# Nanobody variants against small ribosomal subunit protein eS6

Target, small ribosomal subunit protein eS6: MAFKIVISEPKSKKAWQIEKDAPSLIGKKIGEKIDGSLIGLSGFTLQITGGSDKEGFPMRYDLDGVARKKALLTKGVGFRGTKKIRKVKYKVKGMRKRKYIRGNTVSDSIIQVNLKVVEGEGDIPVILGIPPKEKKEEPKPEEKPKEEQKPKEEPKKEGE

Starting nanobody, numbered sequentially along the chain: QVQLQESGGGLVQAGGSLRLSCAASGSTSSINWEGWYRQAPGKEREFVAAILSNGNTYYRDSVKGRFTISRDNAKNTVYLQMNSLKPEDTAVYYCAAEVLRRDDSAAYWGQGTQVTVSS

Here is the predicted structure of the unmutated complex.
Amino acid sequence: MAFKIVISEPKSKKAWQIEKDAPSLIGKKIGEKIDGSLIGLSGFTLQITGGSDKEGFPMRYDLDGVARKKALLTKGVGFRGTKKIRKVKYKVKGMRKRKYIRGNTVSDSIIQVNLKVVEGEGDIPVILGIPPKEKKEEPKPEEKPKEEQKPKEEPKKEGE
Amino acid sequence: QVQLQESGGGLVQAGGSLRLSCAASGSTSSINWEGWYRQAPGKEREFVAAILSNGNTYYRDSVKGRFTISRDNAKNTVYLQMNSLKPEDTAVYYCAAEVLRRDDSAAYWGQGTQVTVSS
């Protein structure tokens, strides 16, 4: 079961996206923490923060289950109303609307799962094999300290 | 805390079959799911199959219809029946289990068993 996995690292305010077979996410809810070794990030602990189903409907933390439901969203200010959209959305006050949302539990109907790093250190894009971003915008003096940290290759073998 | 012991790997000709076993011991009542991953030389470890505690099963697309995962609860053992084996199935196969804990989960891994499919 392949998911688009978005990994956010709050300390650096960076995020990365991978696609990976990760059925270990099936049955997990928003808020649960998982062992990163199951998605290739050994030594990290990750927390599910959200996701979306194959039709683009978002997961919601307070709706238990895997099903998509049409729910009345009454947050008036907290969700986008029916105001016209010019290239930028903006809120409409006092609006309530029934919208489809997805439950808080990951299932095979989910295509994207959002995770954040809770614990763990390491260069996440290197560990995941994500190619360097080559996006134009060269005015970056990126004084990035090359490889300050070698792959621990810590061979703790006790002489066997 | 859970220990996993794989067995059943070996050398087999293409088109043949093998059955892998993963025996779990320790605090097995908290296991949420068990499954198999594999890693060929120079490649990333990849998911193969899993069985959840509710009995639902999941497979990597490339093995669907050829591999079957099953569980014997009395023996705390998960099996991977591998049929119609192909050379690209050659890898070290790892058993994995996820154990639920109070605020998170932990993954436990076996030591791996080699499967080699000759052409």

All structures and outcomes here are computed, and none has been confirmed by experiment.

## CDR2 and CDR3

The first variant makes the edits N54L and A107D in the starting nanobody, the initial reference, and in brief the prediction is far worse. In the reference, N54 in CDR2 makes no lasting contact with the target. A107 in CDR3 rests against target D35 and L38, and its backbone hydrogen-bonds to that aspartate. The variant has no reliable modelled placement, and this pair alone cannot show which edit is responsible. Neither is kept.

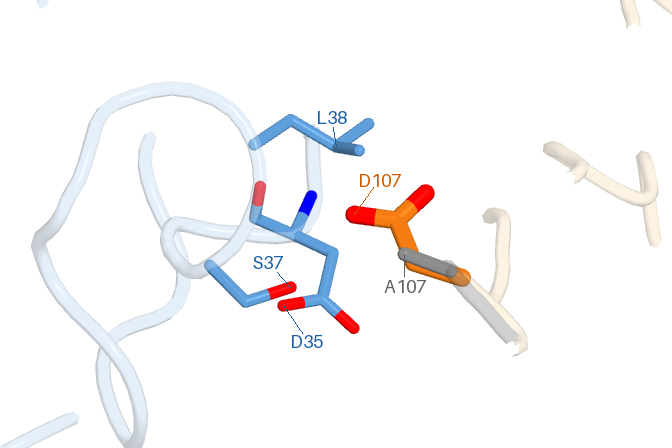
A107D overlaid on the reference pose, with the old side chain in gray, the new one in orange and target D35, S37 and L38 in blue. Here and below, any dashes link polar atoms that lie close in one sampled model; some don't hold up in repeat predictions, and the text doesn't count them.

A107D on its own is expected to weaken the complex greatly. Again the binder cannot be placed with confidence, so this edit is enough to account for the previous loss, and the effect of N54L remains unknown. An aspartate here would probably put negative charge next to target D35 and against the nonpolar side chain of target L38. A107 stays.

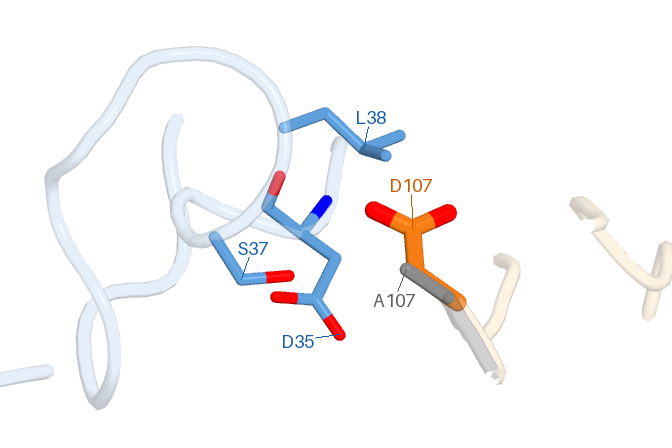
A107D alone, overlaid on the reference pose beside target D35, S37 and L38.

Adding L100R to the binder should make predicted binding tighter. The CDR3 leucine has no persistent partner, whereas arginine forms a salt bridge with target E32, hydrogen-bonds to the backbone of target G27 and lies along target K28. Binder D103 also gains a backbone hydrogen bond with target K33. A long side chain with a positive, hydrogen-donating tip appears to suit this polar patch. The variant becomes the reference.

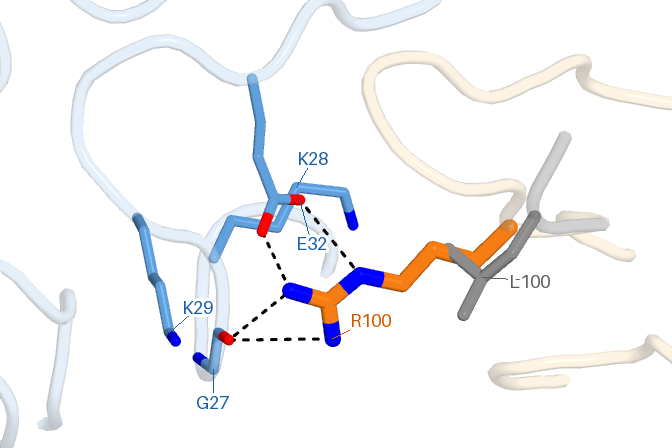
L100R with target G27, K28, K29 and E32.

The computed effect of R100H on binding is negative. Histidine retains none of arginine's contacts with target G27, K28 and E32, and binder Y37 loses its packing against target L38. Being shorter and mostly uncharged at neutral pH, histidine is probably unable to replace the salt bridge. The reference keeps R100.

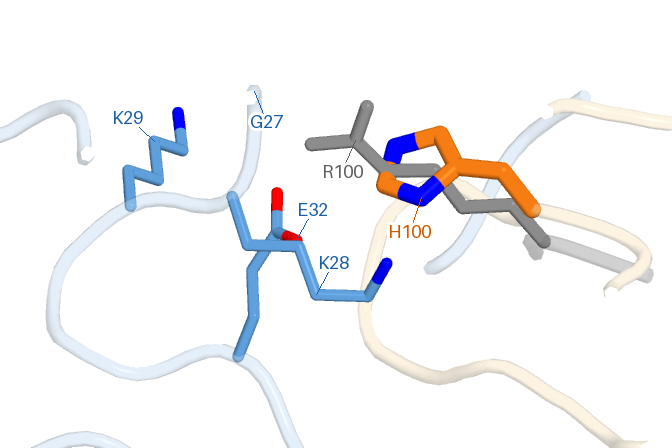
R100H with target G27, K28, K29 and E32.

## CDR1 and CDR2 around target P23

Y58Q seems, in the prediction, to hurt binding. The CDR2 tyrosine lies against target M1, P23 and I26, which glutamine only grazes. Binder A50 gains contact with target P23, but binder Y37, R100 and D103 lose hydrogen bonds to the target backbone, and R100 sits near the like charge of target K28. A polar amide is likely a poor cover for this nonpolar patch, so Y58 stays.

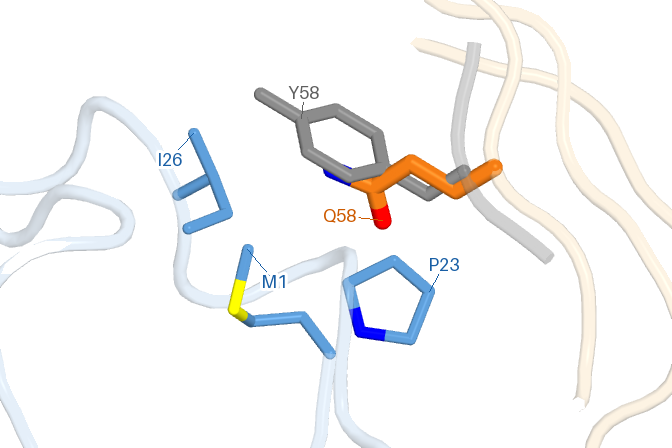
Y58Q with target M1, P23 and I26.

The next variant combines W33F and L52Y, and in a word the prediction is better. In CDR1, phenylalanine preserves tryptophan's contacts with target S24 and L38. In CDR2, leucine's packing against target I26 gives way to a hydrogen bond from tyrosine to the backbone of target P23, while binder Y37 loses its bond to the backbone of target L38. The new bond may contribute, but neither edit can be credited separately. Both enter the reference.

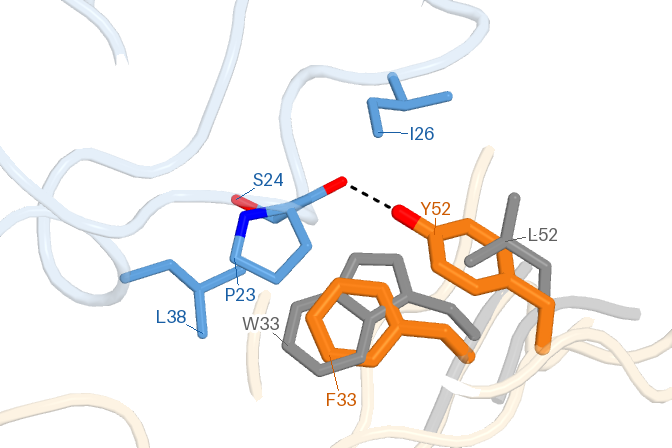
W33F and L52Y with target P23, S24, I26 and L38.

## Backbone and side-chain contacts across the CDRs

D103W is expected to leave the strength of the complex about unchanged. Both the old and new CDR3 residues share a backbone-to-backbone hydrogen bond with target K33, and binder F33 picks up a contact with target P23. A bond between backbones needs no particular side chain, which may be why such a large change in size and charge is tolerated. The edit is not carried forward.

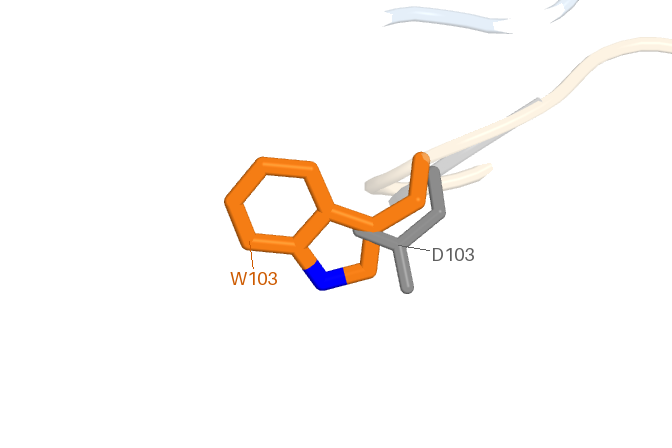
D103W, with no target residue close enough to be drawn.

Putting Y58M into the binder should make little difference to predicted binding. Methionine still meets target M1 and P23, though it loses target I26, and binder Y52 now also leans on target P23. Set beside Y58Q, this suggests that position 58 needs nonpolar surface more than it needs an aromatic ring. The reference retains tyrosine.

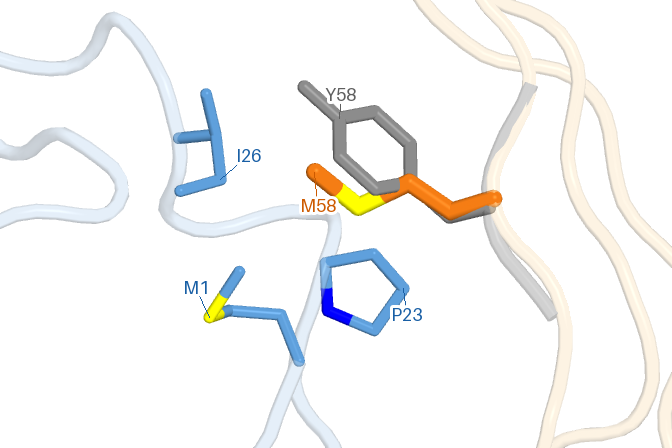
Y58M with target M1, P23 and I26.

The modelled effect of Y52K together with E98M is strongly negative. In the reference, Y52 hydrogen-bonds to the backbone of target P23, while E98 in CDR3 forms a salt bridge with target K28 and touches target L38. The variant's placement is too uncertain for new contacts to be read. The pair removes a negative charge and adds a positive one facing a lysine-bearing surface, so either edit could be harmful. Both are dropped.

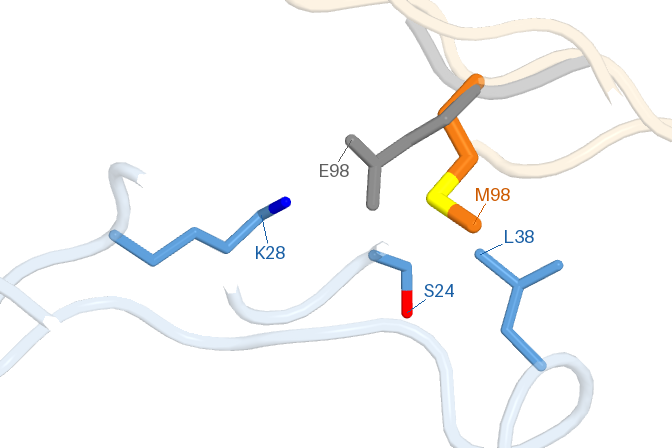
E98M overlaid on the reference pose beside target S24, K28 and L38.

N32H seems not to matter for predicted binding. Asparagine at this CDR1 position only brushes target K28, and histidine does the same. Binder F33 gains contact with target P23, with no evident benefit. Position 32 probably lies too near the rim for this swap to count, and N32 stays.

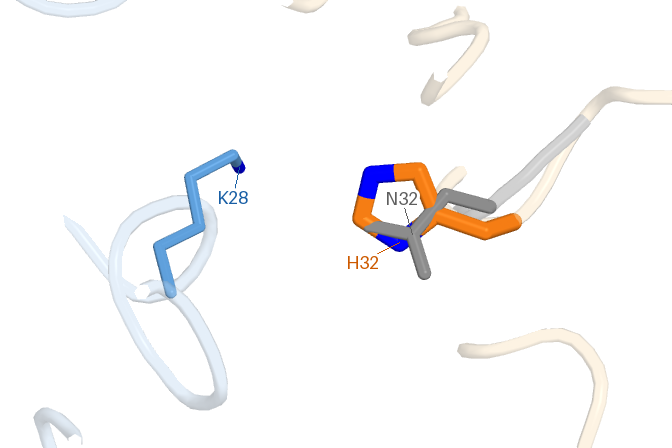
N32H with target K28.

For E98L alone, the prediction comes down to far worse. Leucine cannot reproduce the glutamate's salt bridge with target K28, and no dependable arrangement of the complex emerges. Although a nonpolar residue might seem a good neighbor for target L38, both variants that remove this carboxylate fare very badly. This one isolates position 98 and points to the charge pair as an anchor. E98 is retained.

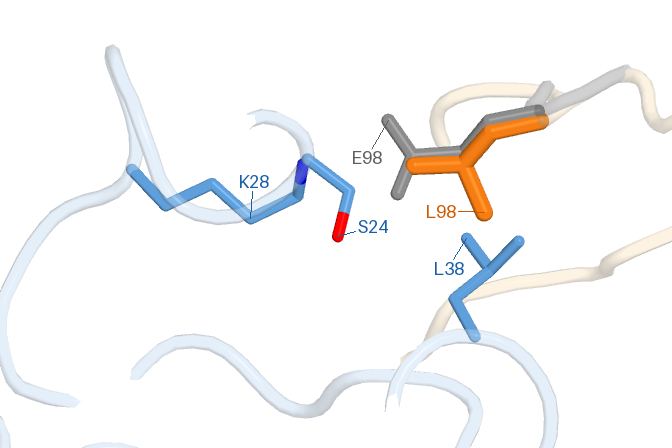
E98L overlaid on the reference pose beside target S24, K28 and L38.

## CDR3 along target G27 to L38

D103Q is expected to leave the complex about as stable as before. Glutamine maintains the main-chain hydrogen bond that aspartate makes with target K33. Acidic, aromatic and neutral polar residues all behave alike here, supporting the view that this position works through its backbone. The reference is unchanged.

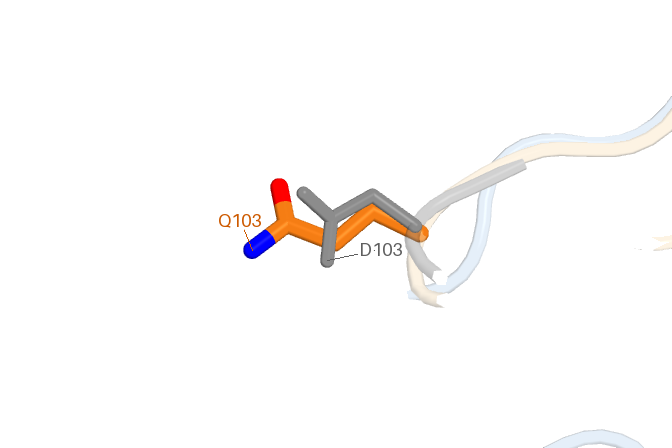
D103Q, with no target residue near enough to be shown.

Adding D104E and A107Y to the binder should make predicted binding much weaker. In the reference, D104 lies against target K33 and A107 fits beside target D35 and L38, but the variant yields no trustworthy pose. Tyrosine may be too bulky for the alanine's space, a reading that also fits A107D. A contribution from D104E cannot be excluded, and neither edit is kept.

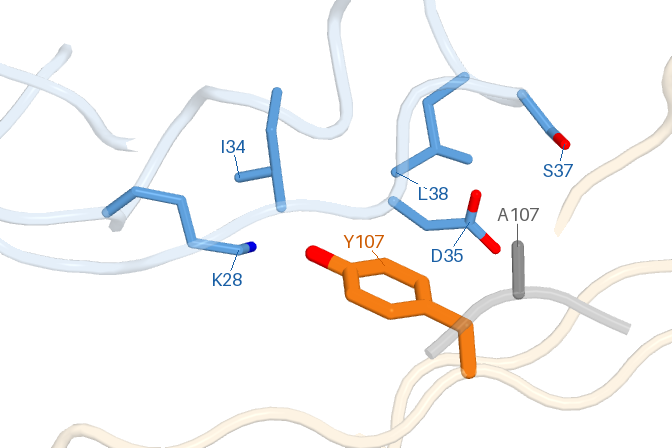
A107Y with target K28, I34, D35, S37 and L38.

The computed effect of A96V on binding is neutral. At the base of CDR3, alanine and valine each make only glancing contact with target L38, so the extra methyl groups seem to fit without adding useful packing. Binder Y37 regains its hydrogen bond to the backbone of that leucine, which is not enough to shift the outcome. A96 stays.

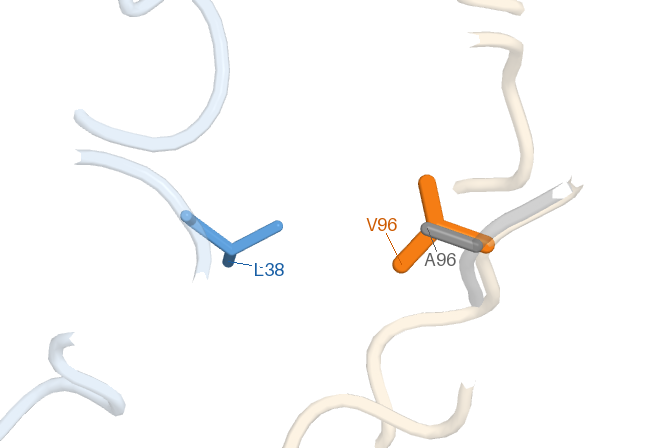
A96V with target L38.

F33S paired with S105L seems to make no net difference to predicted binding. Serine at 33 gives up the ring's contacts with target S24 and L38. Leucine at 105 keeps the serine's backbone bond with target K33, adds another with target D35 and settles against target K28 and I34. Meanwhile, binder R100 loses its bond to target G27 and its packing against target K28, and binder D103 loses its bond to target K33. Gains and losses may cancel, though the separate effects are unknown. The pair is not adopted.

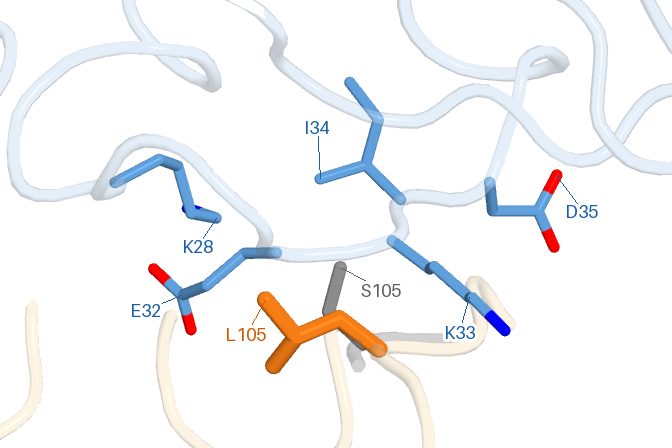
S105L with target K28, E32, K33, I34 and D35.

Summed up in a word, the prediction for R100Y is worse. Tyrosine only skims target K28 and E32, and both the salt bridge and the hydrogen bond to target G27 disappear. Leucine, histidine and tyrosine all fall short of arginine, suggesting that bulk cannot substitute for reach combined with positive charge. R100 stays.

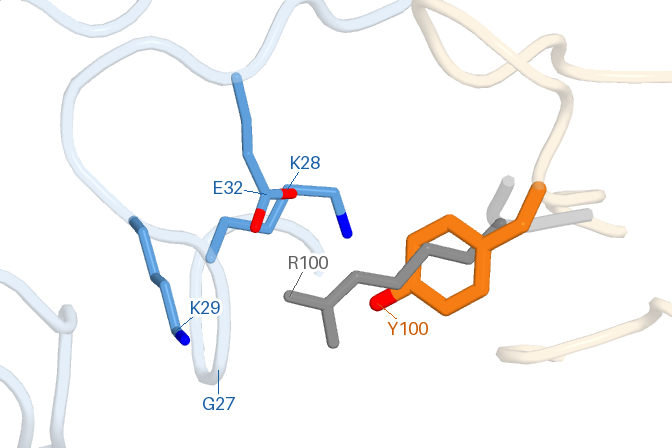
R100Y with target G27, K28, K29 and E32.

## CDR1 beside target S24

F33Y is expected to strengthen the complex. Phenylalanine contacts target S24 and L38, whereas tyrosine lies against target P23 and S24. Binder Y52 also gains a hydrogen bond to the backbone of target S24. The added hydroxyl shows no hydrogen bond of its own to the target, so the benefit may come from how the neighboring rings settle against this helix. The edit joins the reference.

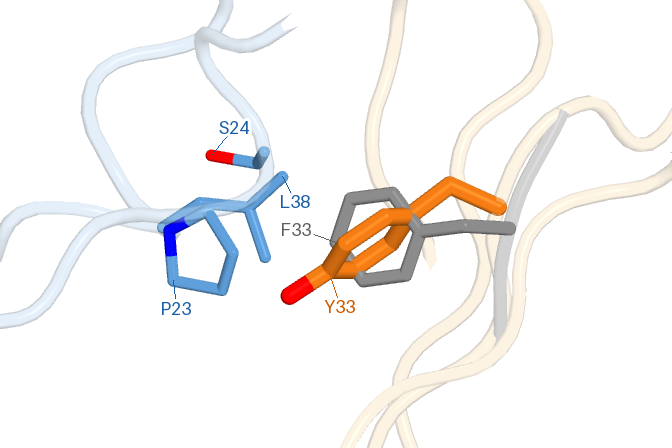
F33Y with target P23, S24 and L38.

Introducing Y33W, which restores the starting residue, should make predicted binding weaker. Tryptophan keeps target S24 but trades target P23 for L38, and binder E98 loses its own packing against that leucine. The larger ring may fit less well beside the glutamate. Y33 is retained.

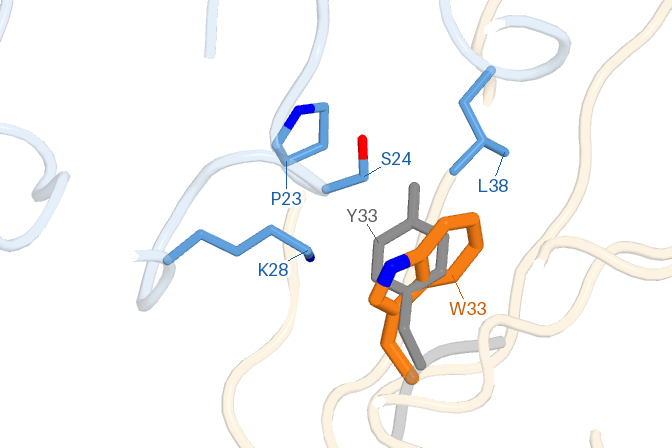
Y33W with target P23, S24, K28 and L38.

## The whole interface

The best design overall is the reference established by F33Y. It differs from the start by W33Y, L52Y and L100R, is predicted to bind far better, and has a confidently modelled interface.

Final sequence: QVQLQESGGGLVQAGGSLRLSCAASGSTSSINYEGWYRQAPGKEREFVAAIYSNGNTYYRDSVKGRFTISRDNAKNTVYLQMNSLKPEDTAVYYCAAEVRRRDDSAAYWGQGTQVTVSS

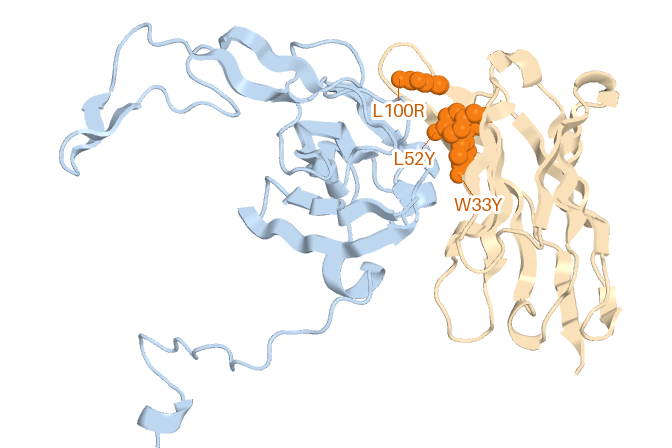
The whole final complex, with the target in pale blue, the binder in pale orange and the side chains that differ from the start as orange spheres.

The predictions favor complementary charges in CDR3: glutamate at binder position 98 for target K28, and arginine at 100 for target E32 and the backbone of target G27. They also favor a small, uncharged residue at 107, where alanine sits close to target D35 and L38.

Around target P23, S24 and I26, the preferred binder has tyrosine at 33 and a largely nonpolar side chain at 58, either tyrosine or methionine. Its Y52 hydrogen-bonds to the target backbone there, although that edit's benefit is never isolated. In the framework, E44 pairs with target K20, F47 covers target D21 and P23, and Y37 and W109 meet target L38, with W109 also bonding to target S37. No variant tests these framework residues.

Binder positions 32, 96 and 103 tolerate the substitutions tried, without gain. The predictions argue most strongly against losing the carboxylate at 98 and placing aspartate, or probably a bulky ring, at 107. They also disfavor leucine, histidine or tyrosine at 100, glutamine at 58, and tryptophan in place of tyrosine at 33.